Student: A methionine sits in a loop near the target's C-terminus, right in the binding site and close to a proline and two isoleucines. The target is the multifunctional methyltransferase subunit TRM112-like protein from Myxobolidae.

Its sequence is: MKLLVHNILKSNDPASKIGYPLKLQIDEKTELHINYNANTIKNLLTKIDYGVLCDVSRIAGYDKLPDMLPSPDQQDEEFLKMVHHALLEIDVVEGSLEDPDTGRVYQIHNGIPNMIIEFSHVKF

The starting minibinder, 77 residues long, is: GITREELKDLIIETYKKGKKEGKSLEEIAKEILEKAKSKSPEAAKYVVLEVAELFPPYFEISPREYDELVINAVLFQ

Predicted structure:
């Protein structure tokens, strides 16, 4: 599971009030090489919760991200490469995700979170 | 509108068809978003979440393919 995926995931528990962010536990992680693209990272930065990424990257042992998102004119290539590493190059192979409201636990196996619960009655 | 289960089925069906036709995961992600918008503009807001949460347990998808599909779904939302 990439930390980008953690940033997207929300609890499926019907008893959950907010269900975000999920509490990450890491049992096994690896680092991957992913080709850097500045425009991809700039795009992803407009769509993620940076504070959540910053917190979870430290849990994963990556502490280079500044605590606050720099203004767009201060987002230089060094900063964008740090975001790229945190979002895309840290992979949680084994672990768990916990709903902060209910304590429901979802397992991560082989880098894939299992978010399955019964779901048949919610309409969009 | 459509149910979450119906949105999941749309995602699964679009992925299966796209893979069989040799489409890239980028093209598949775009098609999922376009079809979801056509069915329900409200449901289209949940496509990224459904791809990330409900897709993998039902498919032979590698961790790399899963990540690529989610990344592209985020980029095109």
């Amino acid at each position: 599971m990439k930390l980008l995926v953690h940033n997207i995931l929300k609890s499926n528990d019907p008893a959950s009030k907010i269900g975000y962010p999920l509490k990450l536990q890491i049992d096994e992680k690896t680092e991957l090489h992913i080709n850097y693209n500045a425009n991809t990272i700039k795009n992803l930065l407009t769509k993620i919760d940076y504070g959540v990424l910053c917190d979870v990257s430290r849990i994963a042992g990556y502490d280079k991200l500044p605590d606050m998102l720099p203004s767009p004119d201060q987002q230089d290539e060094e900063f964008l490469k740090m975001v790229h590493h945190a979002l895309l190059e840290i992979d949680v192979v084994e672990g768990s995700l916990e709903d902060p409201d209910t304590g429901r636990v979802y397992q991560i196996h082989n880098g894939i979170p299992n978010m399955i619960i019964e779901f048949s009655h919610v309409k969009f | 509108g459509i149910t979450r289960e119906e949105l999941k089925d749309l995602i699964i069906e679009t992925y299966k068809k796209g893979k069989k036709e040799g489409k890239s995961l980028e093209e598949i992600a775009k098609e999922i978003l376009e079809k979801a918008k056509s069915k329900s503009p409200e449901a289209a807001k949940y496509v990224v979440l459904e791809v990330a949460e409900l897709f993998p347990p039902y498919f032979e998808i590698s961790p790399r393919e899963y990540d690529e599909l989610v990344i592209n779904a985020v980029l095109f939302q």

How does the binder meet that methionine?

Tutor: Every structure and binding effect here is a computer prediction, not a measurement. The methionine is target M115. Binder E53, in helix 3, lies against it and target L9, and hydrogen-bonds to the backbone of target K10. Along binder helix 4, P63 meets target I112, Y66 meets target V5 and P113, and D67 forms a salt bridge with target K2. Binder I71, V74 and L75 cover a largely nonpolar patch that includes target L4, I8, L44 and L88.

Student: Is L49→N/S62→K something I'd regret ordering, binding-wise?

Tutor: Probably; predicted binding gets far worse. Binder L49 rests against target L9, whereas asparagine only grazes that loop. Binder E53 also loses target L9 and its bond to K10. Position 62 has no stable contact either way, so the disturbance around 49 is the likelier cause.

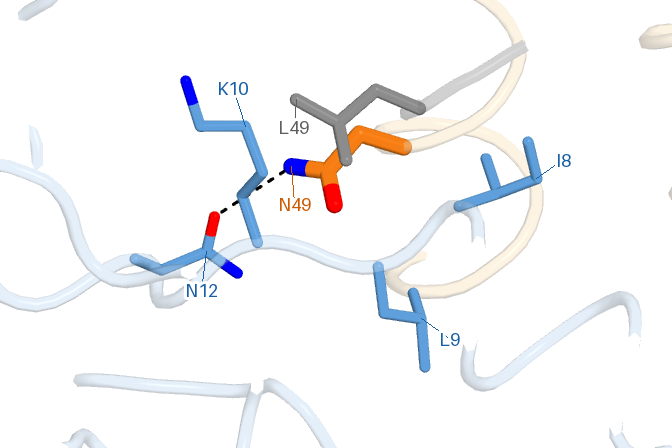
Binder L49→N near target I8, L9, K10 and N12, with the old side chain gray, the new one orange and target residues blue. Here and below, any dashes link polar atoms that lie close in one sampled model; the text goes by what most predictions agree on, which may be fewer bonds.

Student: Is P63→G/V74→A tolerated without loss of affinity?

Tutor: No, predicted affinity falls sharply. Binder P63 normally touches target I112, and V74 nestles among target I8, L44 and K47. This candidate cannot be placed reliably, so I can only infer that the smaller residues leave too little nonpolar contact.

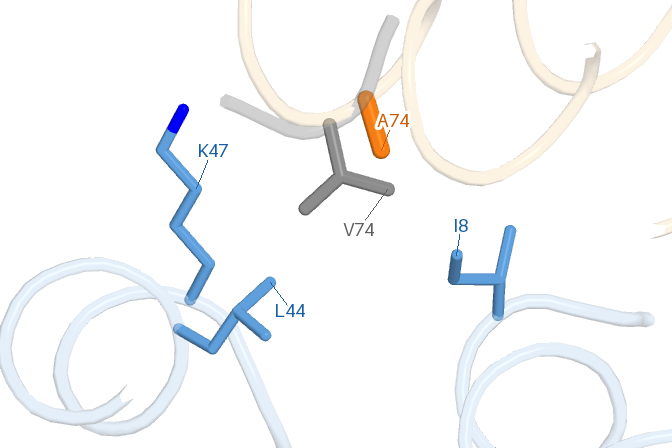
Binder V74→A beside target I8, L44 and K47.

Student: What is the impact of A43→D/Y58→W on binding strength?

Tutor: Predicted strength increases, and this becomes the current lead. Neither new residue touches the target steadily, although the old Y58 met target I116. Binder P57 trades target I116 for N114, binder V70 gains target V5, and binder P56 leaves target I112. These rearrangements don't clearly explain the gain.

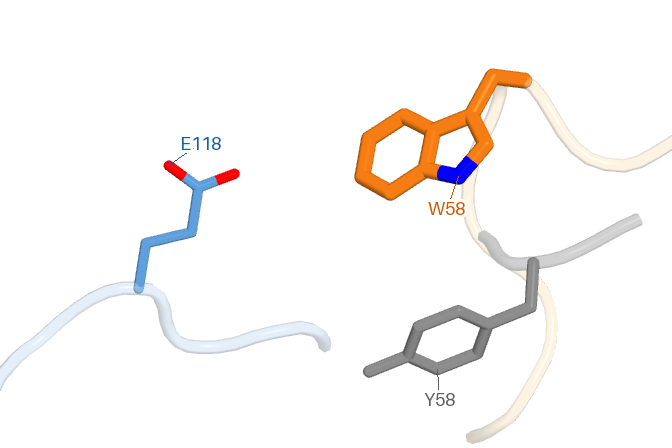
Binder Y58→W with target E118, the old binder overlaid on the new pose.

Student: Is A52→I/P56→Y likely to strengthen binding?

Tutor: No, it is predicted to weaken it greatly. In the current lead, binder A52 skims target I8, L9 and P113, while P56 touches target I116. No dependable pose emerges. Both replacements are bulkier, so crowding is plausible, though neither can be singled out.

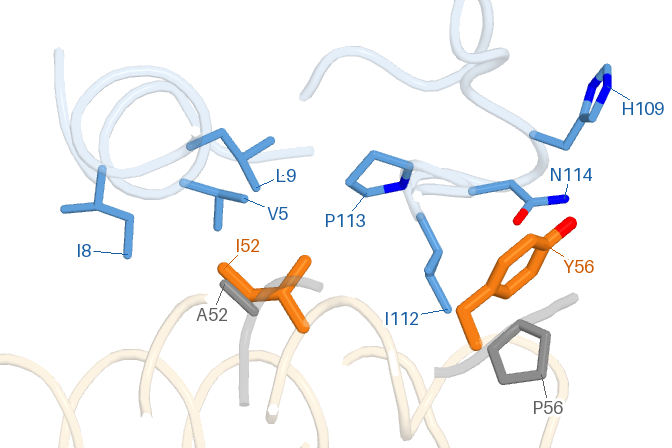
Binder A52→I/P56→Y among target residues including I8, L9, I112 and P113.

Student: What does L54→N/P57→Q do to affinity?

Tutor: It raises predicted affinity, so both mutations join A43→D/Y58→W in the current lead. Binder Q57 reaches target I116, where proline met N114. Binder P56 regains target I112, although binder R4 loses its hydrogen bond to target N12. Position 54 stays out of steady contact. The pair may seat helix 3 better against the target's loop.

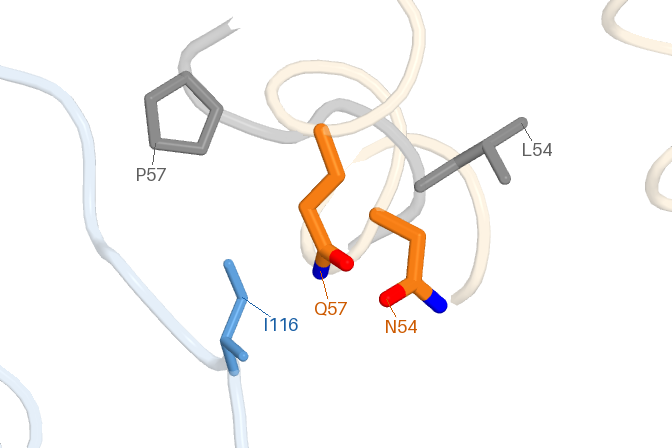
Binder L54→N/P57→Q with target I116, the old binder overlaid on the new pose.

Student: Would I regret ordering E53→D/P63→V?

Tutor: Probably; modelled binding is much worse. In the current lead, E53 touches target L9 and M115 and hydrogen-bonds to N12 and the K10 backbone. Aspartate, one carbon shorter, keeps only M115, which suggests that reach matters. Binder V63 may contribute too, keeping target I112 but exchanging N110 for G111, while binder Y66 loses I112.

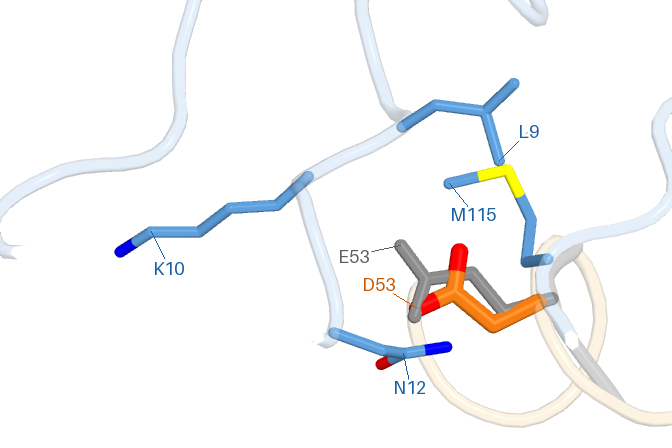
Binder E53→D beside target L9, K10, N12 and M115.

Student: Is L49→N/P56→Y tolerated without loss of affinity?

Tutor: No, predicted affinity drops. Binder Y56 keeps proline's contact with target I112 and adds hydrogen bonds to N114 and the backbones of P113 and M115. Position 49 stays marginal, but binder E53 loses target L9 and K10, as in the earlier L49→N candidate. The new bonds apparently don't compensate.

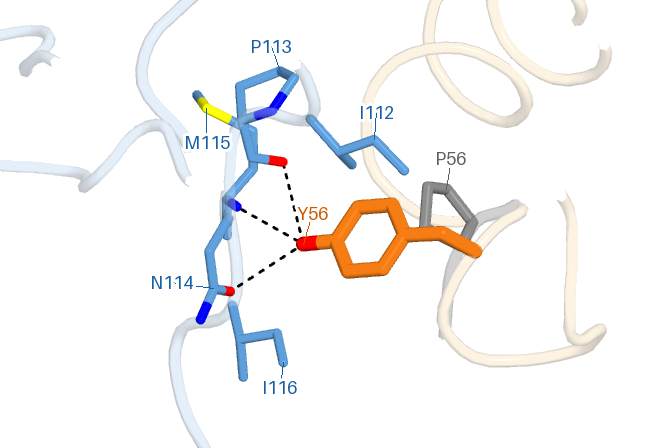
Binder P56→Y beside target I112, P113, N114, M115 and I116.

Student: Identify the impact of V74→Y/L75→Q on binding strength.

Tutor: Computed strength decreases steeply, with no trustworthy pose. Binder V74 and L75 normally share target L44, and both hydrogen-bond through their backbones to target K47. Tyrosine may be too large for this spot, and glutamine too polar.

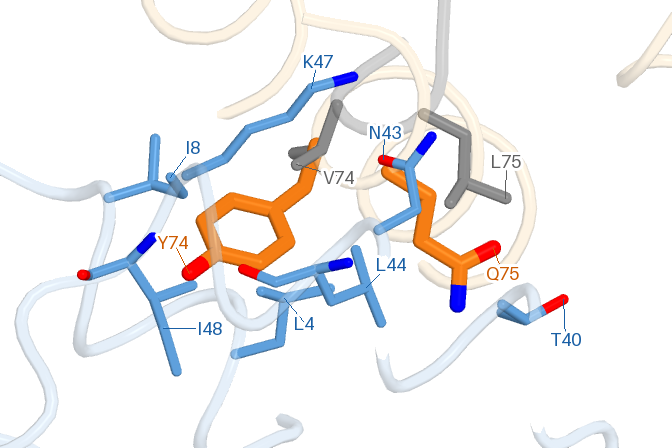
Binder V74→Y/L75→Q overlaid on the earlier pose, near target I8, T40, N43, L44 and K47.

Student: Is E53→H/P56→Y likely to strengthen binding?

Tutor: No, binding is expected to be far weaker. The mutations replace the glutamate bonded to target K10 and N12 and the compact proline against target I112. Two aromatic rings may fit poorly here, but the complex is too uncertain to show how.

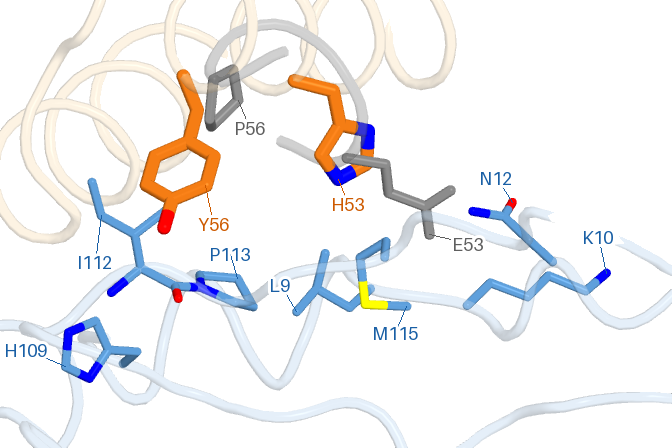
Binder E53→H/P56→Y overlaid on the earlier pose, near target L9, K10, N12, I112 and M115.

Student: What does E53→H/Y66→W do to affinity?

Tutor: It lowers predicted affinity substantially. Binder H53 retains glutamate's contacts except the hydrogen bond to target N12, and W66 still meets target V5, I112 and P113. Binder V48 loses target I8. These modest changes only partly explain so large a drop.

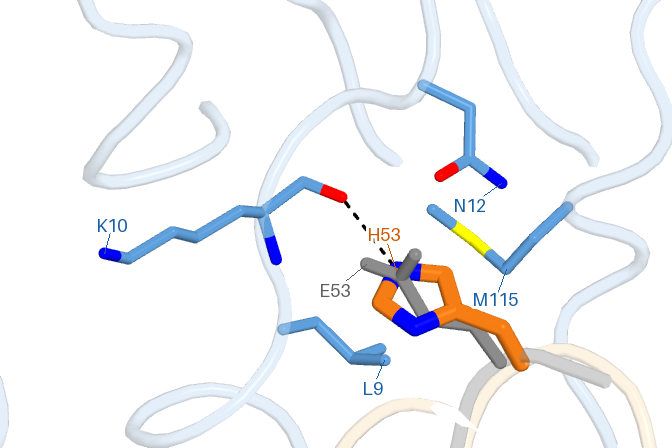
Binder E53→H beside target L9, K10, N12 and M115.

Student: Is K8→I/P56→Y an order I'd regret?

Tutor: Probably; predicted binding is far poorer. Binder position 8 has no lasting contact before or after. Y56 keeps target I112 and hydrogen-bonds to N110, but the binder shifts. Despite fresh contacts, including a bond to the target's M115 backbone, binder E53 loses target L9 and K10, and binder V48 loses target I8. The previous seating seems the better one.

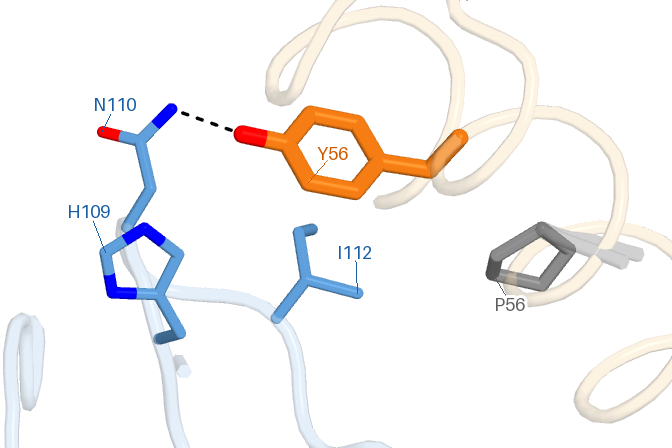
Binder P56→Y beside target H109, N110 and I112.

Student: Can the binder take P63→E/V74→Q without losing affinity?

Tutor: No, the computed loss is large, and the binding geometry is unresolved. Binder P63 had rested on target N110 and I112, and V74 on target I8, L44 and K47. Burying polar groups against such largely nonpolar surfaces is probably costly, because they must shed water.

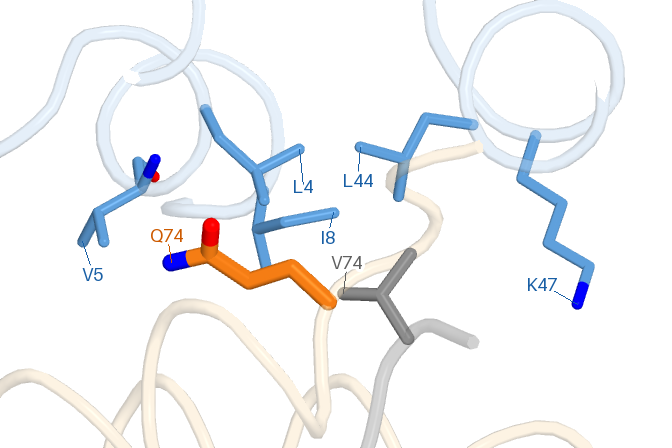
Binder V74→Q overlaid on the earlier pose, near target L4, V5, I8, L44 and K47.

Student: How does I71→H/L75→D affect binding strength?

Tutor: Predicted strength decreases greatly. In the current lead, I71 lies against target K2, L4 and L88, and L75 against target T40, N43 and L44. With no reliable structure for the candidate, my inference is that histidine and a charged aspartate suit those target leucines poorly.

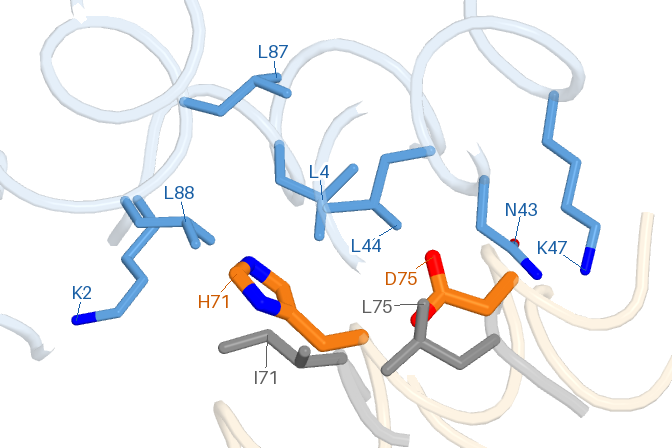
Binder I71→H/L75→D overlaid on the earlier pose, near target K2, L4, L44, K47 and L88.

Student: Is I71→V/L75→I likely to strengthen binding?

Tutor: No, it is predicted to be about neutral, so the current lead stays. Binder V71 keeps isoleucine's partners. I75 loses target L44 but keeps T40, and its backbone bonds to N43 and K47. Binder Q77 gains a backbone bond to target K47, while the D67 salt bridge disappears. Staying aliphatic seems to preserve enough of the fit.

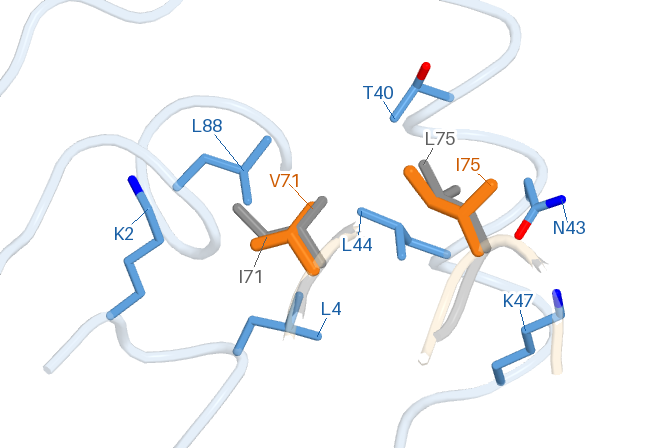
Binder I71→V/L75→I among target K2, L4, T40, N43, L44, K47 and L88.

Student: What does Y66→S/L75→A do to affinity?

Tutor: It lowers modelled affinity sharply. Serine gives up binder Y66's contacts with target V5, I112 and P113, and alanine only brushes the helix that L75 leaned on. The binder shifts, and its E53 loses the bonds to target K10 and N12. The larger side chains probably help hold the whole interface in register.

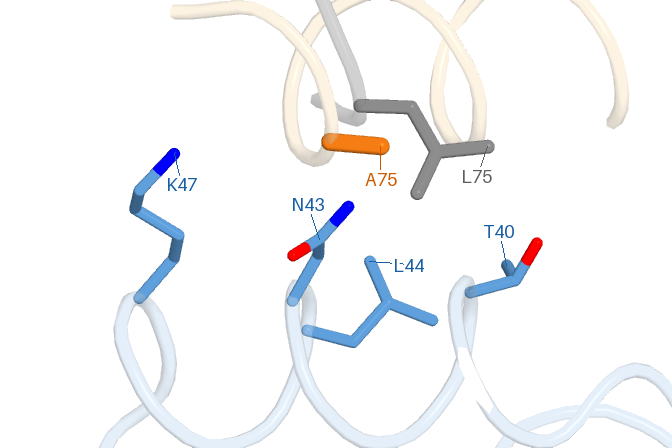
Binder L75→A beside target T40, N43, L44 and K47.

Student: Would I regret ordering Y66→F/D67→N?

Tutor: Probably; predicted binding gets much worse. Binder F66 keeps target V5 and P113 but loses I112. N67 swaps the salt bridge with target K2 for a hydrogen bond to its backbone, and binder E53 loses target N12. Removing the negative charge near target D91 apparently doesn't offset these losses.

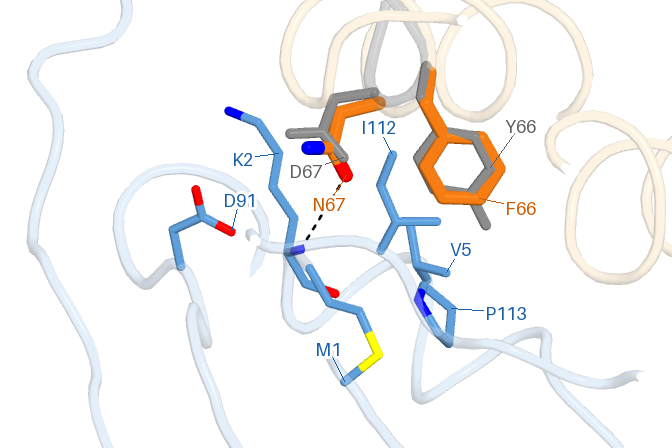
Binder Y66→F/D67→N near target K2, V5, D91, I112 and P113.

Student: Is P63→G/V70→A tolerated without loss of affinity?

Tutor: No, expected affinity falls a long way, and no convincing pose remains. The mutations trim side chains that met target N110, I112 and V5. Glycine is also far more flexible than proline and may loosen the start of binder helix 4.

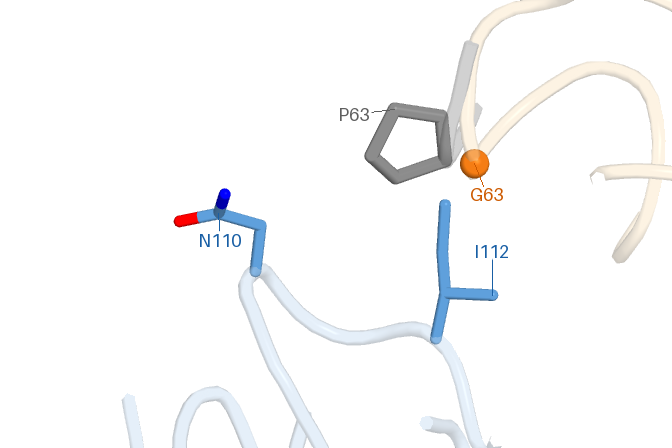
Binder P63→G beside target N110 and I112.

Student: Identify the impact of A52→R/D67→A on binding strength.

Tutor: Predicted strength decreases markedly. Binder A52 lightly touches target I8 and L9, where a long, charged arginine may not fit, and alanine at 67 cannot form the salt bridge with target K2. The candidate's placement is uncertain, so either could be responsible.

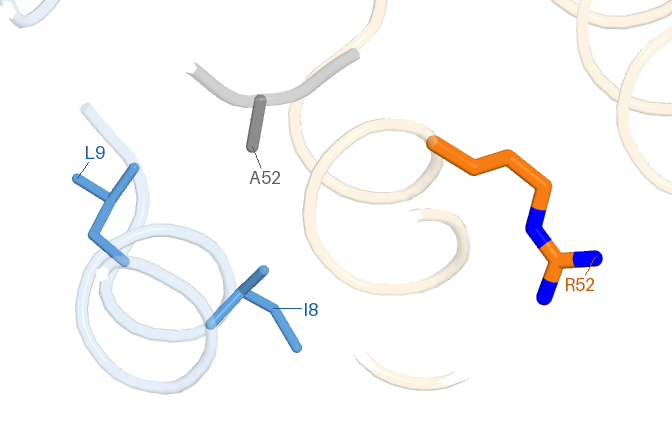
Binder A52→R overlaid on the earlier pose, near target I8 and L9.

Student: Is E53→L/F76→L likely to strengthen binding?

Tutor: No, it is predicted to weaken it severely. Binder L53 retains target L9 and M115, but its side chain cannot hydrogen-bond to K10 or N12. Position 76 only grazes target K47 either way, which points to glutamate's polar tip as the important loss.

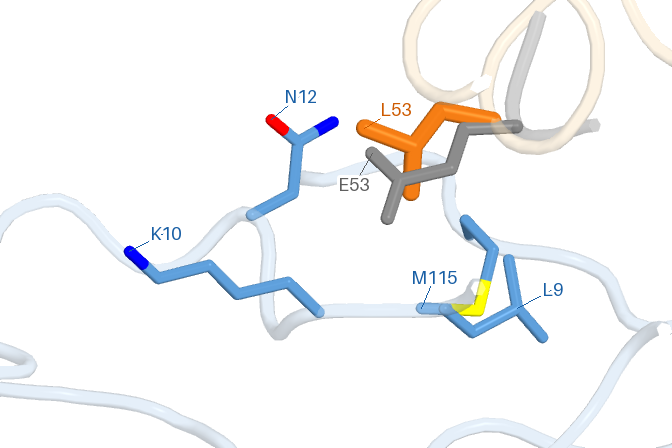
Binder E53→L beside target L9, K10, N12 and M115.

Student: Which design comes out best overall?

Tutor: The one carrying A43→D/L54→N/P57→Q/Y58→W. It is predicted to bind better than the starting design, and its interface is modelled with confidence.

Its sequence is: GITREELKDLIIETYKKGKKEGKSLEEIAKEILEKAKSKSPEDAKYVVLEVAENFPQWFEISPREYDELVINAVLFQ

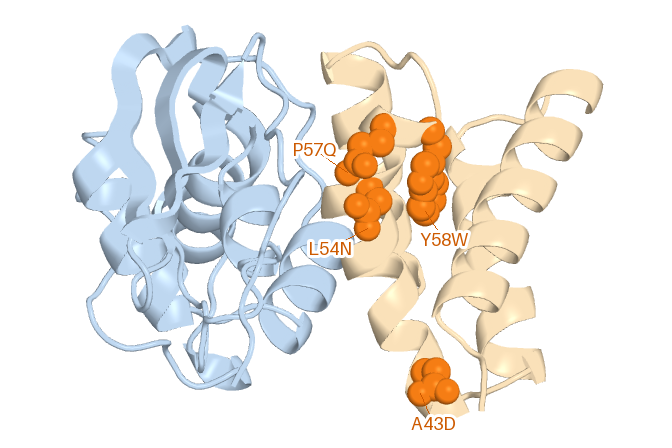
The final complex, with the target pale blue, the binder pale orange and the side chains of A43→D/L54→N/P57→Q/Y58→W as orange spheres.

Student: So what does this target want from a binder?

Tutor: The predictions favor glutamate at binder position 53, long enough to lie along target L9 and M115 while hydrogen-bonding to K10 and N12. On helix 4, they favor proline at 63 against target I112, tyrosine at 66 over target V5 and P113, and aspartate at 67 near target K2. Binder positions 70, 71, 74 and 75 suit medium-sized aliphatic side chains, with valine at 71 and isoleucine at 75 tolerated together, and with the backbone at 74 and 75 bonding to target K47.

The predicted gains come from the edge of the interface or beyond it, including Q57 against target I116. Because mutations come in pairs, individual preferences remain inferences. The predictions argue against bulky residues at binder 52 and 56, asparagine at 49, replacing E53, and making helix 4's nonpolar contacts tiny or polar. They also favor preserving the existing hydrogen bonds around E53 over adding new ones at their expense.